Client: The target is a bacterial GDP-mannose pyrophosphatase: MSSWQTLESKTVYENPWMRVREDQVINPAGNPALYGVVEFKNRGVGIVPLHADGSITLVRQTRYATGCNSSLELPEGGCPHGENWFDTARRELQEETGLLAEAIEPLLLGFHVSNSITNETGALFVATGLSQAEQLLEESEDITVERHPFDDVLQMVKSGIITDGYTIMGILCLAVERSRFGL

The starting design is a 63-residue minibinder: SDRIKELLAIKDEQEFFAKLMEISRESDDEDLEEAKKKFPEAKTKEDAINALMEYGFEVVGNQ

In silico complex, binder last:
Amino acid sequence: MSSWQTLESKTVYENPWMRVREDQVINPAGNPALYGVVEFKNRGVGIVPLHADGSITLVRQTRYATGCNSSLELPEGGCPHGENWFDTARRELQEETGLLAEAIEPLLLGFHVSNSITNETGALFVATGLSQAEQLLEESEDITVERHPFDDVLQMVKSGIITDGYTIMGILCLAVERSRFGL
Amino acid sequence: SDRIKELLAIKDEQEFFAKLMEISRESDDEDLEEAKKKFPEAKTKEDAINALMEYGFEVVGNQ
């Protein structure tokens, strides 16, 4: 039984990527209140490209929302409803890095990114058996590709050089399971 | 193994995905065949895991 009750829900902003709603609710204390929710139209996917020698491929790009001019991240993208999650993972991996993978396997499923404000749900995968193919970047993208030993990436996460949430989670989850992946 | 049957009986979304992760780490041909009973279009382990993820989001998550 939910301790919250939705009385009314109103969309206050929408674009092709997200919808913001403002709900009139009864909160757990029994009082009327407003609650803002950011809804993403796609689910989130991140891919850890793990090479046989234990190195990880990352991408570097600018991020408008945070003002970060040099964000080092996993390959990431949106999974539209109805698209196979593994197809999304392979597509984004190739588009951003040029890599093809013989195997894609789950690393973390069904997590919430920031559950007090958004309903975004994400999944993280590990890609192995990597080979080089064509990178298929959009004209507007400023992505560059870097390859780093796993332990260096882990240290960048621990020191705060890497700030992207999907990337932090993916690298930490991989670290927890390092024996399964030969690391 | 009845792991897929146990998974499909879970009504809590978070518990469902925790169990799915456990299965995905250890999945075998028996799990695939059991998943096909609910999702006959799933031909590969990836397809089966994908179908279970969609079930988790669209069915369990809407309860």

Where do they meet?

Consultant: Binder helices 2 and 4 cover the target's Trp85, Phe86 and strand residues Pro106 to Gly110, with target Arg43, Arg90 and Glu177 around the edge. All structures and binding effects here are computed, not measured.

Client: Round one makes E46Y, M53N and F57I in helix 4. Glu46 touches target Phe86 and pairs with Arg90; Met53 and Phe57 share target Trp85.

Consultant: The variant is predicted to bind far worse, with no reliable pose. Removing a salt bridge while shrinking two hydrophobic residues probably costs too much.

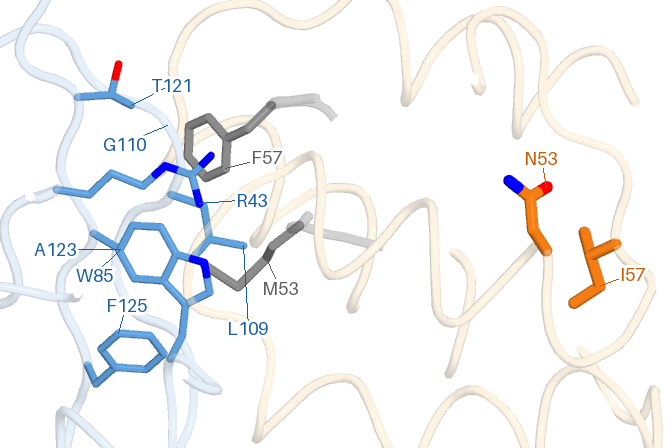
F57I and M53N, overlaid on the earlier pose near target Trp85 and Leu109, with old side chains gray, new ones orange and target residues blue. Each close-up shows one of several predicted models, with close polar atoms joined by dashes; the text follows the consensus of the predictions, so the two can differ.

Client: What about I49A, N50K and F57T? Ile49 touches target Phe86 and Pro106, Asn50 hydrogen-bonds to target Trp85's backbone, and Phe57 meets its side chain.

Consultant: Predicted binding is much worse, and the placement is uncertain. Alanine may leave a gap, and lysine may be too long for that backbone bond.

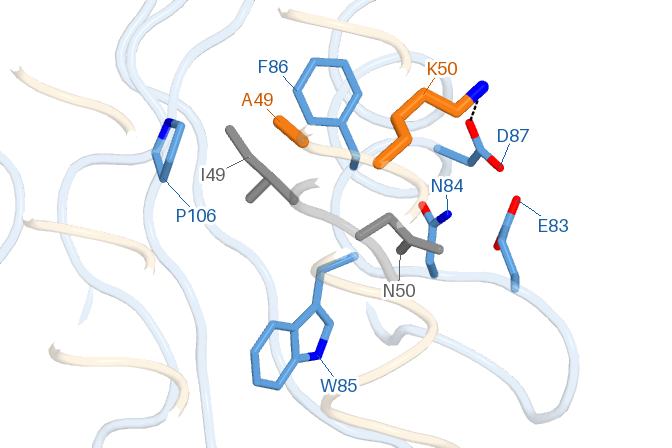
N50K and I49A beside target Trp85, Phe86 and Pro106.

Client: Next come Q14M, L20W and E58L. Gln14 grazes target His112, Leu20 rests on target Leu109, and Glu58 pairs with target Arg43.

Consultant: This is expected to bind far worse and finds no convincing pose. Tryptophan could crowd the strand, and leucine cannot form a salt bridge.

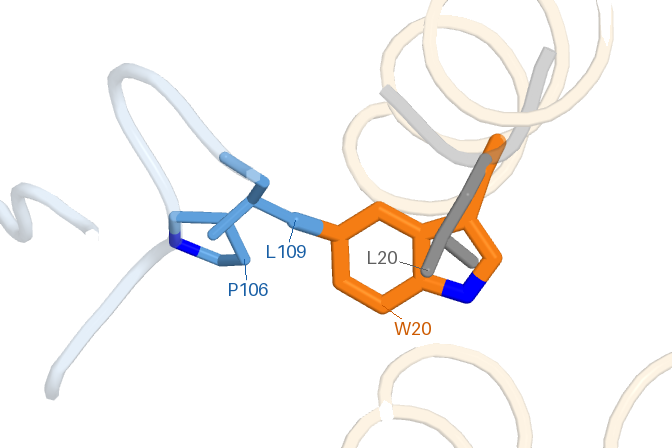
L20W near target Pro106 and Leu109.

Client: And E46Q, M53I and E54F? Glu46 and Glu54 pair with target Arg90 and Arg43, while Met53 contacts target Trp85 and Leu109.

Consultant: The prediction is much worse binding. Ile53 keeps those partners, Gln46 still touches target Phe86, and Phe54 lies along target Gly82 to Trp85. Both salt bridges vanish, however, and binder Ile49 leaves target Pro106. The added packing apparently cannot compensate.

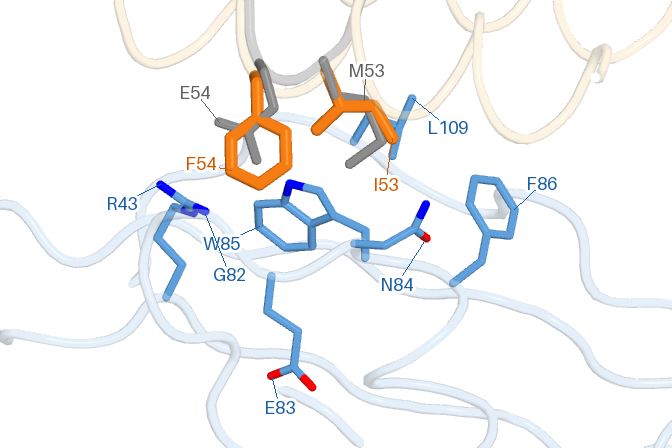
E54F and M53I among target Arg43, Trp85 and Leu109.

Client: Round five has M21S, R25H and N50Y. Met21 spans target Pro106 to Leu109, Arg25 pairs with target Glu177, and Asn50 bonds to the target backbone.

Consultant: It is predicted to bind far worse, without a trustworthy pose. Serine likely covers too little of the strand, and tyrosine may not fit in asparagine's place.

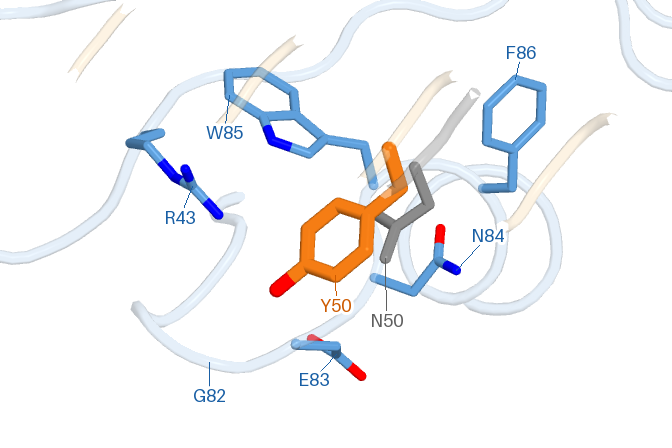
N50Y near target Asn84, Trp85 and Phe86.

Client: How do L20Q, E46L and E58L fare? Leu20 touches target Leu109, and the glutamates pair with target Arg90 and Arg43.

Consultant: Far worse in predicted binding, with the pose unresolved. A greasy contact turns polar and two charged ones turn greasy, which plausibly mismatches all three.

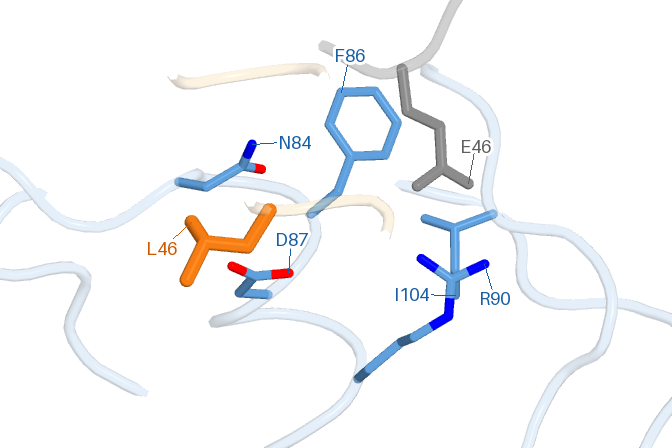
E46L, overlaid on the earlier pose, by target Phe86 and Arg90.

Client: Then R25W, M53N and E54D. Arg25 pairs with target Glu177, Met53 contacts target Trp85 and Leu109, and Glu54 reaches target Arg43.

Consultant: The model predicts much worse binding and cannot settle on a pose. Tryptophan lacks the charge, asparagine suits a hydrophobic patch poorly, and aspartate may fall short.

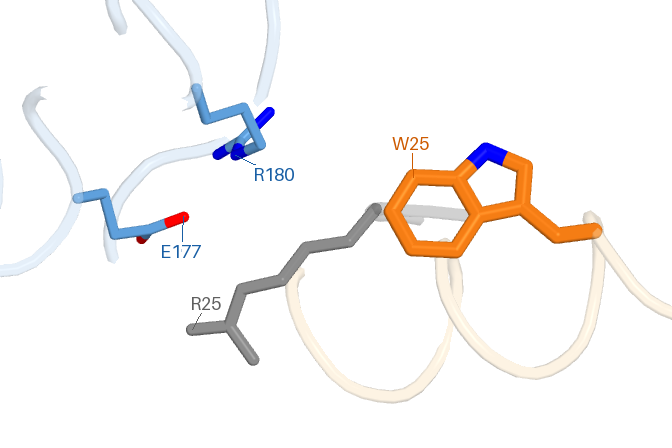
R25W, overlaid on the earlier pose, near target Glu177 and Arg180.

Client: What of M21E, R25K and E46S? Met21 lies on the target strand; Arg25 and Glu46 pair with target Glu177 and Arg90.

Consultant: These are predicted to bind far worse together, again with no dependable pose. Lysine preserves a charge, so I suspect glutamate against the hydrophobic strand, or the missing acid at 46.

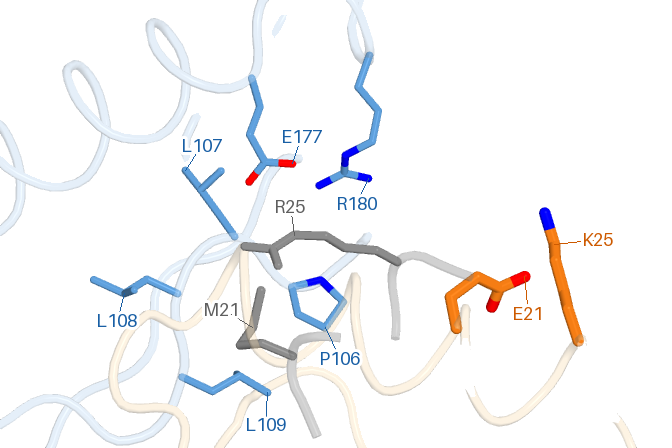
M21E and R25K, overlaid on the earlier pose, near target Leu109 and Glu177.

Client: Round nine brings F17M, E46Q and E54Q. Phe17 covers target Leu109 and Gly110, and the glutamates pair with target Arg90 and Arg43.

Consultant: Binding is expected to be much worse. Met17 keeps its partners and Gln54 bonds to the backbone of target Gly82 and Glu83, but both salt bridges disappear and binder Ile49 loses target Pro106. Glutamine has nearly glutamate's shape, which suggests the charge matters.

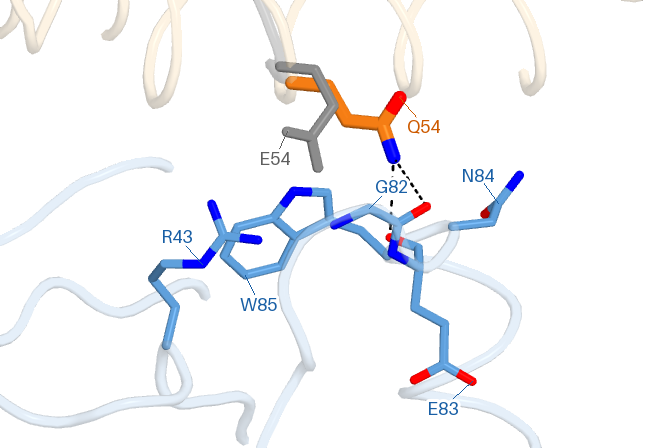
E54Q near target Arg43, Gly82 and Glu83.

Client: And S24V, R25K and A35V? Ser24 touches target Pro106, Arg25 pairs with target Glu177 near Arg180, and Ala35, in helix 3, has no steady contact.

Consultant: This is predicted to bind better and becomes the working design. Val24 offers target Pro106 a more hydrophobic partner. Lys25 keeps the salt bridge and lies against target Arg180, perhaps with less repulsion, while Val35 stays off the target. Binder Met21 and Phe57 lose target Leu108 and Arg43, respectively. No single mutation can be credited.

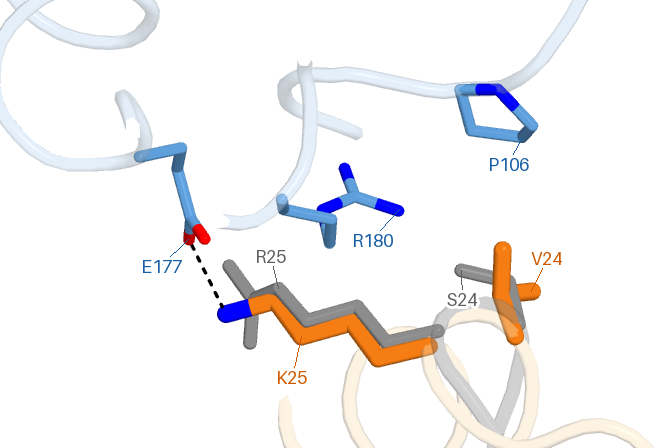
R25K and S24V by target Pro106, Glu177 and Arg180.

Client: From there, what about M21V, E46L and I49V? Met21 and Ile49 share target Pro106, and Glu46 pairs with target Arg90.

Consultant: The variant is predicted to bind far worse. Val21 reaches only target Leu109, while Leu46 and Val49 touch only target Phe86. The valines seem too short, and the salt bridge is gone.

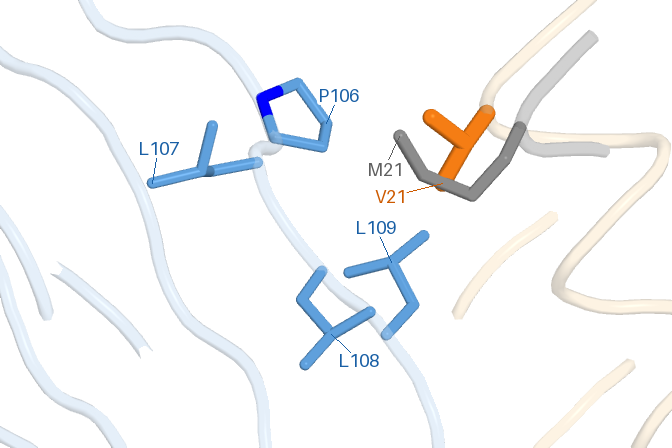
M21V along target Pro106 to Leu109.

Client: Next are L20F, E46L and F57L. Leu20 touches target Leu109, Glu46 pairs with target Arg90, and Phe57 covers target Trp85, Gly110 and Thr121.

Consultant: Much worse binding is predicted. Phe20 holds its contact and Leu57 gives up only target Gly110, so the broken salt bridge at 46 is the likelier cause.

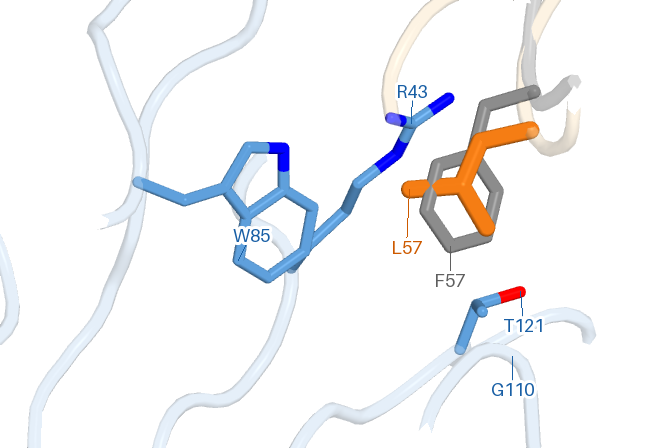
F57L near target Trp85, Gly110 and Thr121.

Client: How about L20V, V24F and N50Y? The old residues meet target Leu109, Pro106 and the Trp85 backbone, in that order.

Consultant: It is expected to bind far worse, and no clear pose emerges. Two new rings may overfill spaces that held small side chains.

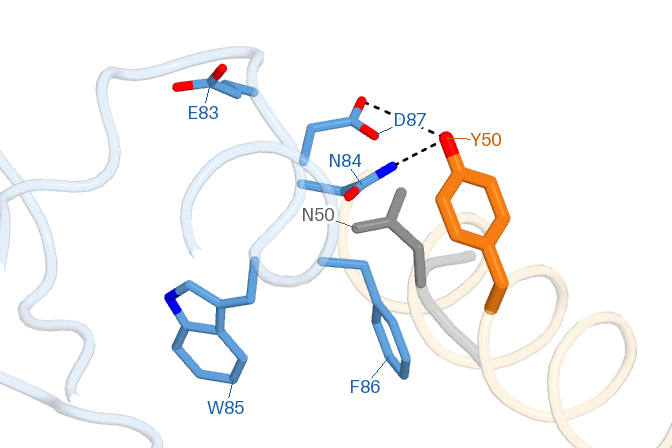
N50Y beside target Asn84, Trp85 and Phe86.

Client: Round fourteen makes N50V, E54K and F57Y. All three old residues contact target Trp85, and Glu54 also pairs with target Arg43.

Consultant: This one is predicted to bind worse. Tyr57 keeps the ring's contacts and adds target Arg43. Val50 and Lys54 lie against target Trp85 but lose the hydrogen bonds and salt bridge, which probably outweighs that gain.

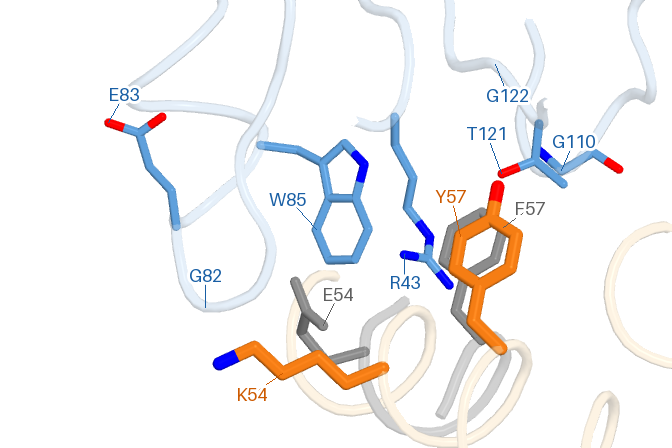
F57Y and E54K around target Arg43 and Trp85.

Client: And V24A, N50S and F57E? Val24 touches target Pro106, Asn50 bonds to target Trp85's backbone, and Phe57 covers target Trp85, Gly110 and Thr121.

Consultant: Predicted binding is about the same, so the working design stays. Ala24 and Ser50 preserve their contacts, including the hydrogen bond. Glu57 trades the ring's packing for a salt bridge with target Arg43, perhaps an even exchange.

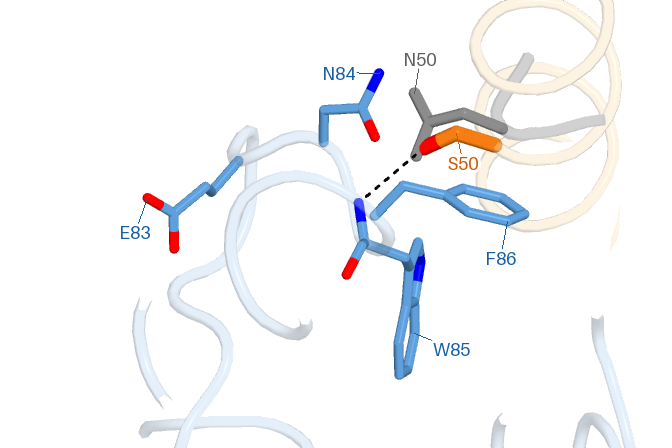
N50S next to target Asn84, Trp85 and Phe86.

Client: What about A9N in helix 1, E13P in helix 2 and D28K in a loop? None of the old residues steadily touches the target.

Consultant: The variant is predicted to bind better, and these mutations carry forward. The new residues make no steady contact either. Binder Glu54 gains packing on target Trp85 and binder Phe57 reaches target Gly122, while binder Asp47 loses a hydrogen bond to target Asn84. The contacts do not clearly explain the gain; subtle changes in fold or charge might.

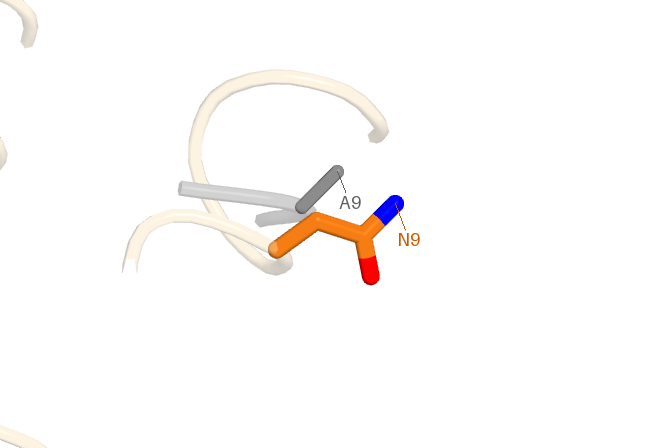
A9N, with no target residue close enough to draw.

Client: Then L20Y, E46K and M53Y. Leu20 and Met53 share target Leu109, and Glu46 pairs with target Arg90.

Consultant: Predicted binding becomes far worse, with no credible pose. Lysine would face a like charge, and two tyrosines may crowd the hydrophobic patch.

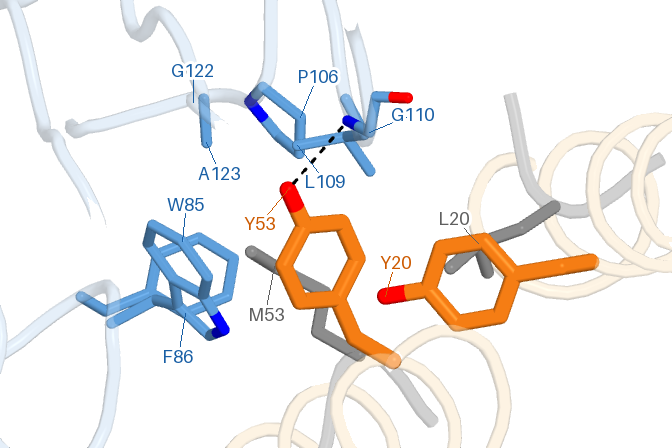
M53Y and L20Y near target Trp85 and Leu109.

Client: And F17W, L20M and E46R? Phe17 and Leu20 rest on target Leu109, while Glu46 pairs with target Arg90.

Consultant: That is expected to bind much worse. Trp17 and Met20 keep their partners, but Arg46 retains only target Phe86, and binder Met21 slips off target Pro106 and Leu107. Charge reversal is the likeliest cause.

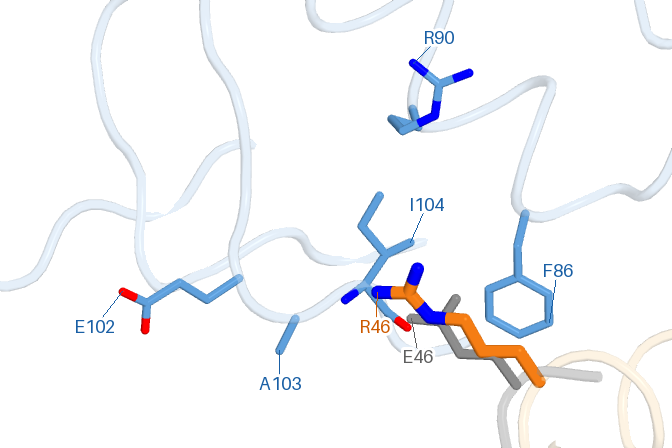
E46R near target Phe86 and Arg90.

Client: Which design comes out best overall?

Consultant: The one from round sixteen, carrying A9N, E13P, S24V, R25K, D28K and A35V. It is predicted to bind better than the start, with a confidently modelled interface: SDRIKELLNIKDPQEFFAKLMEIVKESKDEDLEEVKKKFPEAKTKEDAINALMEYGFEVVGNQ

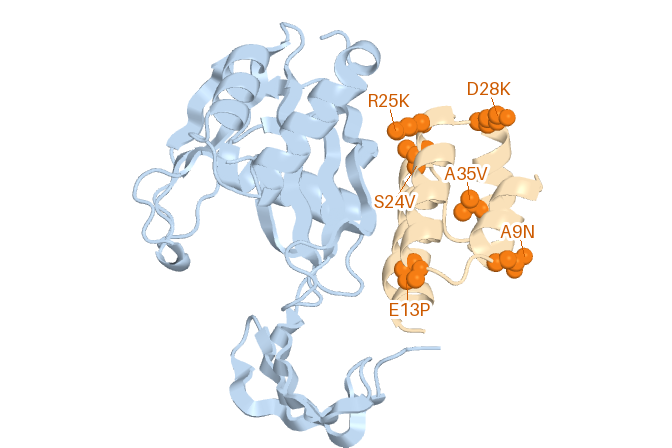
The final complex, with the target pale blue, the binder pale orange and the changed side chains as orange spheres.

Client: So what does this target want?

Consultant: The predictions favor a hydrophobic center edged by complementary charges. Binder Phe17, Leu20, Met21, Val24, Ile49 and Met53 cover target Trp85, Phe86 and the Pro106 to Gly110 strand. Position 50 suits a small hydrogen-bonding residue, asparagine or serine. Position 57 takes phenylalanine, though glutamate appears tolerable.

At the rim, they favor binder Glu46 against target Arg90, Glu54 and Glu58 against target Arg43, and Lys25 against target Glu177. Every variant replacing Glu46 is predicted to bind far worse, though always with other mutations present.

They argue against neutralizing or reversing those acids, making 21, 49 or 53 shorter or polar, and putting bulky rings at 20, 24, 50 or 53. Since mutations come in groups, each preference remains an inference.